User: One arginine in a strand of UreD, a urease accessory protein from Corynebacterium, is hemmed in by a methionine, a serine, a leucine and a phenylalanine from this 77-residue minibinder.

The target is: MGELELGIALSGGKSIATTQYHARALKVIRPHYLDDSGQVYYTIVNPGGGYVGGDAYQMTISVADGASALITDQSAAKVYRTPDDYVVQNIEFNLGENAVLEYIPDQLILYRDADFRQRIITRMHPSASLFLSDIITPGWSPDGGKFLYEQAHLLNEVHMDGGPVLLDNLRINPLASDFRDGQGFFLDGRTHIATAICFDPGITPELIDALSALIDKHQAHDTSMIAAVTECDKPGFVLRALGNRTEELHALVLATANYVRSQLRGQGDIHLRKY

The starting binder is: GMQKVVLKKLNDMNSFLFKDGKVFHQPSIINDKGELEFLTPTLITDIDLNGFEFDYEEDTIFLKNKDGEVVLEIEFK

Structure prediction before any mutation:
């Protein structure tokens, strides 16, 4: 079982780790500060190189009042073959008053026969800012085949003041007839899925309209991409995109996060260089 | 009264939105024009959001009120 616990608090104008614990596979690399906002940047590392069946992985990140964190990972999350078994990842985010969390992991890569089940629970003060994203690839096999994994099931729960706001469900089972058999082809020939979930008290319908224009721009650049955004009742949105290239979907995710940063926090752009 | 929603699709993109003591279901689909579209949310049920908890068991999410009674099941099959 992999465990990571990270508590972040504001101290002297900078966000710093006040608690840090890890066991087995999960840990963080040294903190960085990518700009002058005082936001701390952590990269998550799995030294084992991937997730294995029969194991559970637990991560808890708490961002105290006024603190700000950007969390990424060092490389794509690999889920190895899990015959007759599955991998569970449980993530808890806790955001205090005026806290900021941006969680922008690298893409998820499921190997042949892998079954991956993720649940993210975010409990946040309504004044906090949350940006979550993920990108799911068609998976990996030595023969280059796509969609040879068993299942990807990703659940995102967002709670404010002890009450639910959003439950987002993404489930992909490539072996099911409604995925591969043409009619109602689930991804319509596309291979990659991105999701972004954001809640911030400054979100307005005008920002949502601007995000639609941003989507149009990215779709014009990559004609395989289709994307949409919808407004949530609490100031927030869900963005989804399908496409054929990780880097293009990642560019849309980063552009979305950067638009939120610039419009709502006056914060400079994220520049993540991934190889 | 307890309510049950069964998601019988093995491939699905959807959201459940919680507003003013109500639960809405909002699928996203690829429409007839080949565009990605979030459908109009539809009301599932009214619930008391105070003290509300989620509980997760295999392929089912249970939504419990403050007294621990299950008021909504969301089953993924």
């Amino acid at each position: 079982m992999g465990e990571l616990e990270l508590g972040i608090a504001l101290s002297g104008g900078k966000s710093i780790a006040t608690t840090q614990y890890h066991a087995r596979a999960l840990k963080v690399i040294r903190p960085h500060y990518l700009d002058d906002s005082g936001q701390v940047y952590y990269t998550i590392v799995n030294p084992g190189g991937g997730y294995v069946g029969g194991d559970a992985y637990q991560m808890t990140i708490s961002v105290a009042d006024g603190a700000s964190a950007l969390i990424t990972d060092q490389s794509a999350a690999k889920v190895y073959r899990t015959p007759d078994d599955y991998v569970v990842q449980n993530i808890e985010f806790n955001l205090g008053e005026n806290a900021v969390l941006e969680y922008i992991p690298d893409q998820l890569i499921l190997y042949r026969d892998a079954d991956f089940r993720q649940r993210i629970i975010t409990r946040m003060h309504p004044s906090a800012s949350l940006f979550l994203s993920d990108i799911i690839t068609p998976g990996w096999s030595p023969d280059g085949g796509k969609f040879l994994y068993e299942q990807a099931h990703l659940l995102n729960e967002v709670h404010m003041d002890g009450g639910p706001v959003l439950l987002d469900n993404l489930r992909i089972n490539p072996l099911a007839s409604d995925f591969r058999d043409g009619q109602g082809f689930f991804l319509d020939g596309r291979t990659h899925i991105a999701t972004a979930i954001c809640f911030d008290p400054g979100i307005t319908p005008e920002l949502i309209d601007a995000l639609s224009a941003l989507i149009d721009k990215h779709q014009a650049h990559d004609t395989s991409m289709i994307a949409a955004v919808t407004e949530c009742d609490k100031p927030g949105f869900v963005l989804r995109a399908l496409g054929n290239r990780t880097e293009e979907l990642h560019a849309l995710v980063l552009a979305t996060a950067n638009y939120v940063r610039s419009q709502l926090r006056g914060q400079g752009d994220i520049h993540l260089r991934k190889y | 009264g307890m309510q049950k929603v069964v998601l019988k699709k093995l491939n699905d993109m959807n959201s459940f939105l919680f507003k003013d003591g109500k639960v809405f279901h909002q699928p996203s689909i690829i429409n007839d024009k080949g565009e990605l579209e979030f459908l109009t949310p539809t009301l599932i049920t009214d619930i008391d959001l105070n003290g509300f908890e989620f509980d997760y068991e295999e392929d089912t999410i249970f939504l419990k009120n403050k007294d621990g009674e299950v008021v909504l099941e969301i089953e993924f099959k």

How do they fit together?

Advisor: Every structure and binding effect here is a computed best guess, not a measurement. That arginine is the target's Arg240; residues I number above 77 are the target's, and the rest the binder's. The binder's second strand pairs backbone to backbone with the target's Val165, Leu167 and Asn169. On one side, Ile30, Leu36 and Phe38 cover the surface around Arg240. On the other, Phe54, Tyr56 and Ile61 lie across the patch around Leu155 and Pro164.

User: The binder's Phe54, in strand six, rests on Glu157, His159 and Pro164. If we put tyrosine in place of Phe54, do we lose affinity?

Advisor: No, predicted affinity is kept. The ring shifts to Arg119 and Leu155, while the binder's Phe52 takes over Glu157 and His159, which may compensate. Ties aren't carried forward, so the starting design remains the current lead.

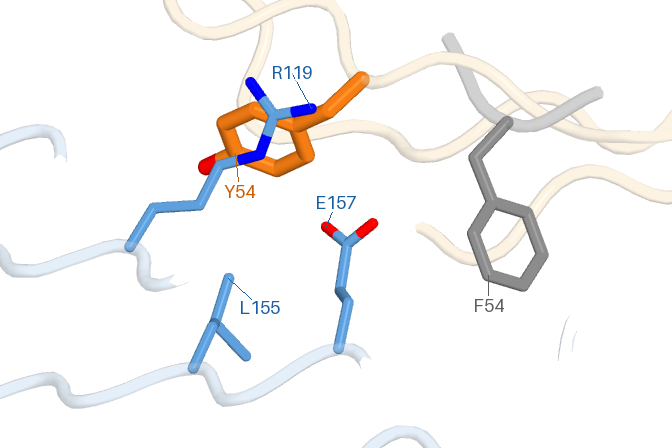
Tyrosine in place of Phe54 near Arg119, Leu155 and Glu157, with the old binder overlaid on the new pose, the old side chain gray, the new orange and target residues blue. Only one of the repeated predictions is pictured each time, with dashes for its possible hydrogen bonds; the discussion ignores those that don't recur across predictions.

User: Phe76, in strand eight, touches His153, Leu155 and Asn169. True or false: a mutant with threonine in place of Phe76 would outperform the current lead.

Advisor: False, the two are predicted to tie. Threonine only grazes Arg171, so the ring's packing seems dispensable.

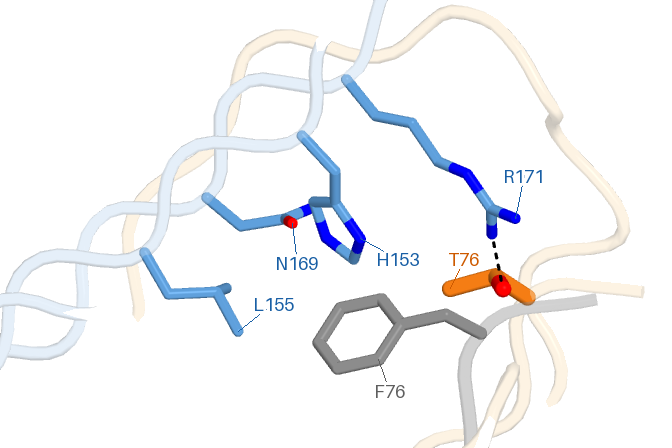
Threonine in place of Phe76, with the target's His153, Leu155, Asn169 and Arg171.

User: Lys19, in strand two, forms a salt bridge with Asp233. Does asparagine in place of Lys19 weaken binding?

Advisor: No, modelled binding looks unaffected. Asparagine still touches Asp233 without the charge pairing, while the binder's Leu17 reaches Cys232 and Phe18 reaches Leu167. Either the bridge is worth little or that packing offsets its loss.

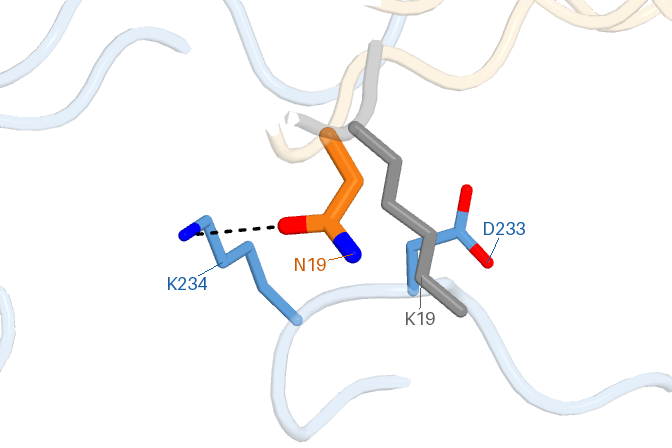
Asparagine in place of Lys19, beside the target's Asp233 and Lys234.

User: Loop residue Asp12 shares a backbone hydrogen bond with Arg171, Ser15 in strand two hydrogen-bonds to Asp168, and Tyr56 in strand six lies against Arg119 and Leu155. With threonine in place of Asp12 and tryptophan in place of both Ser15 and Tyr56, do we lose affinity?

Advisor: Yes, predicted affinity falls. Thr12 loses the backbone bond, and Trp56 keeps the same partners. Trp15 trades its hydrogen bond for packing against Leu166, Asp168, Thr230, Cys232 and Val238, while the binder's Ser28 lets go of Arg240. Added bulk may be disrupting polar contacts, but no single swap can be blamed.

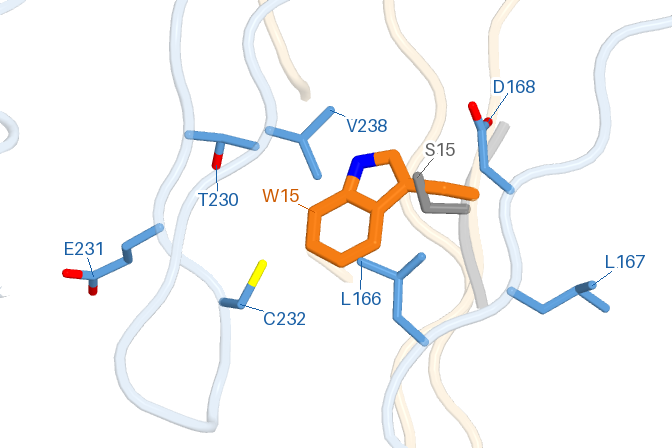
Tryptophan in place of Ser15, among the target's Leu166, Asp168, Thr230, Cys232 and Val238.

User: Asp46, in strand five, has no lasting contact with the target. True or false: glutamate in place of Asp46 would beat the current lead.

Advisor: True, it is predicted to bind better, and this mutant becomes the current lead. Glutamate makes no stable contact either, so the contacts don't explain the gain.

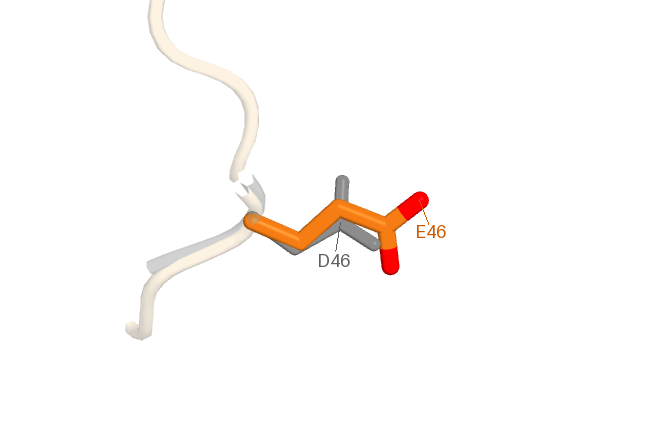
Glutamate in place of Asp46, with no target residue near enough to draw.

User: Ser15 now hydrogen-bonds to Asp168 and Arg240. Phe18, on the same strand, pairs with Val165 and covers Pro164 through Leu166. Leu36, in strand four, meets Ile226 through Ala228 and Arg240. Does combining glutamate in place of Ser15, leucine in place of Phe18 and threonine in place of Leu36 weaken binding?

Advisor: Yes, predicted binding is far worse. No reliable arrangement of the complex emerges, so the new contacts are unknown. Glutamate might repel Asp168, and the smaller side chains might leave hydrophobic surface uncovered, but their effects can't be separated.

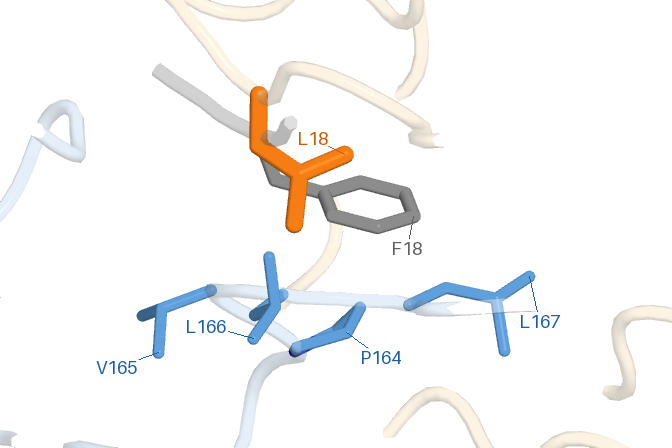
Leucine in place of Phe18, with the target's Pro164, Val165, Leu166 and Leu167.

User: Ile30, in strand three, nestles against Leu187, Asp188, Ile226 and Leu242. If we put histidine in place of Ile30, do we lose affinity?

Advisor: No, computed affinity holds. Histidine keeps Asp188 and Ile226 but loses both leucines, while the binder's Leu36 picks up Leu242. This partly polar spot apparently tolerates a polar ring.

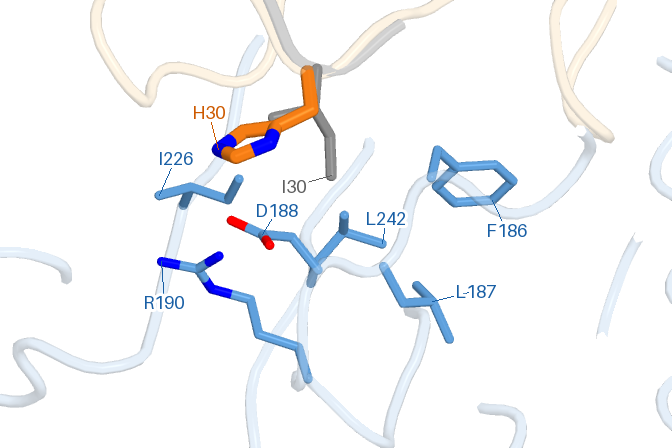
Histidine in place of Ile30, near the target's Leu187, Asp188, Ile226 and Leu242.

User: Loop residues Leu10 and Asn11 both hydrogen-bond to Asn173's backbone. Leu10 also touches Ala176, and Asn11 meets Asp178, Phe179 and Phe186. Tyr56 touches Arg119 and Leu155 and now hydrogen-bonds to Glu157. True or false: arginine in place of Leu10, aspartate in place of Asn11 and arginine in place of Tyr56 would together outperform the current lead.

Advisor: False, the mutant is expected to underperform. Arg10 loses the backbone bond. Asp11 hydrogen-bonds to Asn173 and Ser177 and keeps Phe186, but leaves Asp178 and Phe179. Arg56 retains only Arg119. Like charges and lost packing on Leu155 are plausible costs, though neither is isolated.

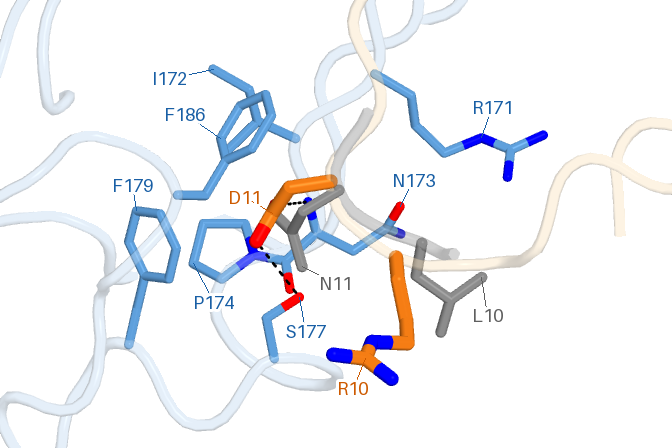
Aspartate in place of Asn11 and arginine in place of Leu10, near the target's Arg171, Asn173, Ser177 and Phe186.

User: Leu7, in strand one, just brushes Asn169, and Leu17, in strand two, skims Val165 and Leu166. Leu10 holds Asn173 and Ala176. Does phenylalanine in place of both Leu7 and Leu17, with arginine in place of Leu10, weaken binding?

Advisor: No, predicted binding looks unchanged. Phe7 finds no steady partner, and Phe17 settles against Leu166 and Cys232. Arg10 keeps the backbone bond with Asn173 this time, despite nearing positively charged Arg171. Arginine can evidently fit here, at least in this company.

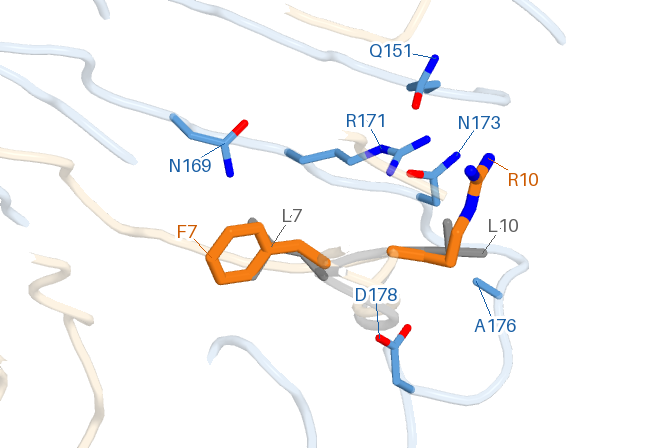
Arginine in place of Leu10 and phenylalanine in place of Leu7, with the target's Asn169, Arg171, Asn173, Ala176 and Asp178.

User: Phe52, in a loop, leans on Pro164. If we put isoleucine in place of Phe52, do we lose affinity?

Advisor: No, we gain predicted affinity, and the current lead now carries Glu46 and Ile52. Isoleucine still touches Pro164, and the binder's Gly51 gains a backbone hydrogen bond with Gly162, although some contacts with Asn169 and Asn173 lapse. The smaller side chain may let the loop sit closer.

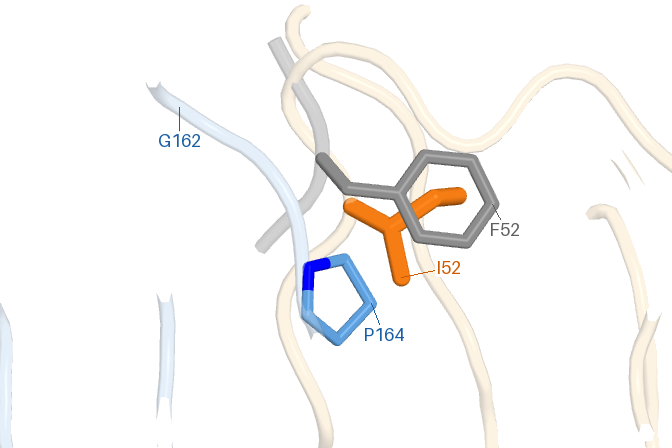
Isoleucine in place of Phe52, beside the target's Gly162 and Pro164.

User: Tyr56 now lies on Arg119, Leu155 and Leu167 and hydrogen-bonds to Glu157. True or false: isoleucine in place of Tyr56 would outperform the current lead.

Advisor: False, they tie in the prediction. Isoleucine gives up Glu157 and Leu167 but keeps Arg119 and Leu155, suggesting that nonpolar packing can suffice without the hydroxyl.

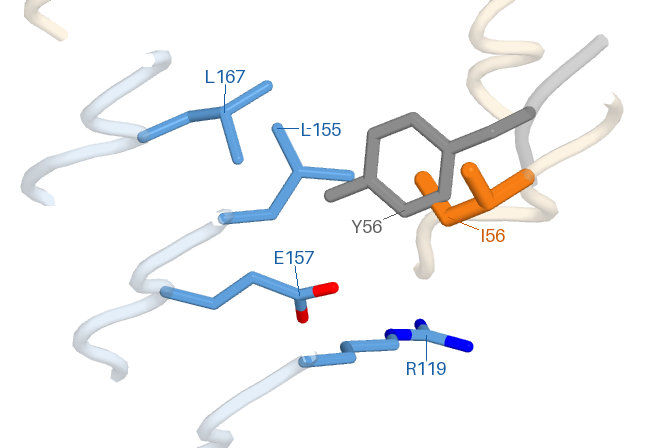
Isoleucine in place of Tyr56, with the target's Arg119, Leu155, Glu157 and Leu167.

User: Ser15 hydrogen-bonds to Asp168 in the current lead. Does alanine in place of Ser15 weaken binding?

Advisor: No, computed binding is about the same. Alanine only skims Leu166, Leu167 and Asp168, so the hydrogen bond looks optional. Small size may matter more, though tryptophan and glutamate appear here only alongside other swaps.

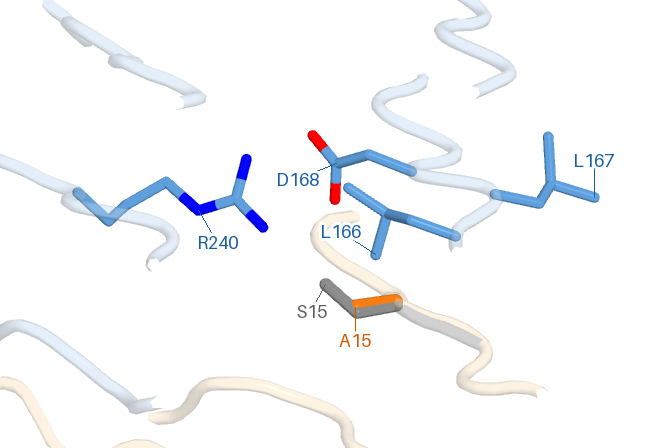
Alanine in place of Ser15, near the target's Leu166, Leu167, Asp168 and Arg240.

User: Asn11 now touches just Phe186. If we put alanine in place of Asn11, do we lose affinity?

Advisor: No, affinity is expected to hold. Alanine has no persistent target contact, so the asparagine probably contributes little in this design.

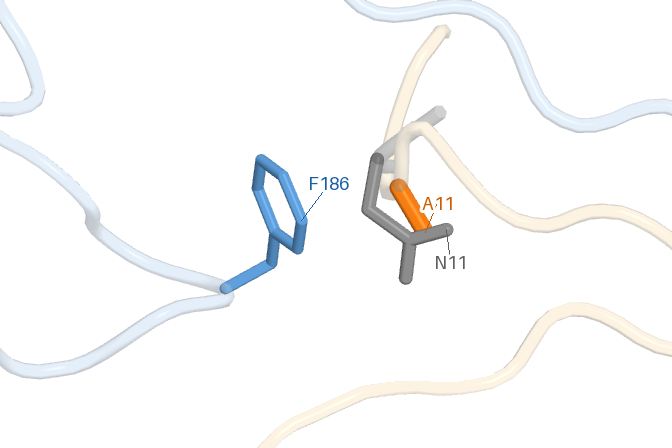
Alanine in place of Asn11, with the target's Phe186.

User: Asn11 rests on Phe186, Thr45 in strand five has no stable target contact, and Phe76 now only grazes Asn169. True or false: serine in place of Asn11, alanine in place of Thr45 and leucine in place of Phe76 would together beat the current lead.

Advisor: True, this mutant is predicted to bind better and becomes the current lead. Ser11 brushes Phe179, Ala45 has no steady partner, and Leu76 grazes Asn169. The binder's Asp12 gains Ile172, while Met13 loses Phe186. These small shifts don't clearly explain the gain, and no one swap earns the credit.

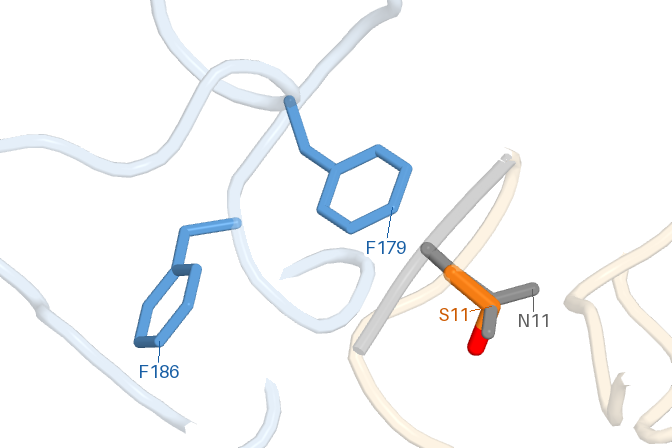
Serine in place of Asn11, near the target's Phe179 and Phe186.

User: Asn14, in strand two, pairs with Asn169 through the backbone. Does aspartate in place of Asn14 weaken binding?

Advisor: No, modelled binding looks unaffected. Aspartate keeps that bond, presumably because it doesn't involve the side chain.

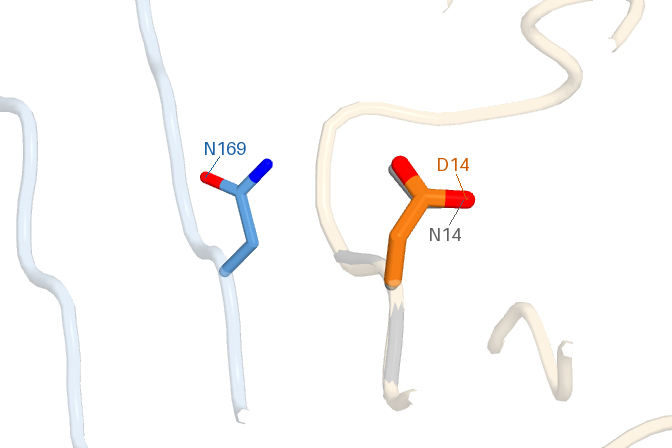
Aspartate in place of Asn14, beside the target's Asn169.

User: Which design comes out best overall?

Advisor: The one carrying Ser11, Ala45, Glu46, Ile52 and Leu76. It is predicted to bind far better than the start, with a confidently modelled interface.

Its sequence is: GMQKVVLKKLSDMNSFLFKDGKVFHQPSIINDKGELEFLTPTLIAEIDLNGIEFDYEEDTIFLKNKDGEVVLEIELK

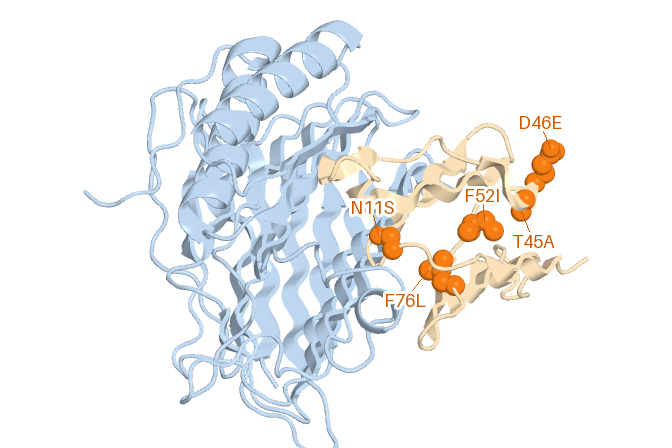
The whole final complex, with the target pale blue, the binder pale orange and side chains that differ from the start as orange spheres.

User: What does this target want from a binder?

Advisor: The predictions favor a backbone that pairs with the target from Val165 to Arg171, through binder positions 12, 14, 16 and 18. Hydrophobic side chains flank it: Phe16 and Phe18 over the stretch from Pro164 to Leu167, and Met13, Leu36 and Phe38 around Arg240. The binder's Gln26 and Ser28 add hydrogen bonds to Thr230 and Arg240. Most of these are never swapped alone, so their importance is inferred from the structure.

The predictions also favor isoleucine over phenylalanine at binder position 52, beside Pro164, and are consistent with a small residue at 15 and nonpolar packing on Leu155 from 56. Positions 19, 30, 54 and 76 have some latitude.

Avoid the combinations that fare worse: bulk at 15 with lost backbone pairing at 12, an acid at 15 with smaller residues at 18 and 36, and new charges at 10, 11 and 56 together.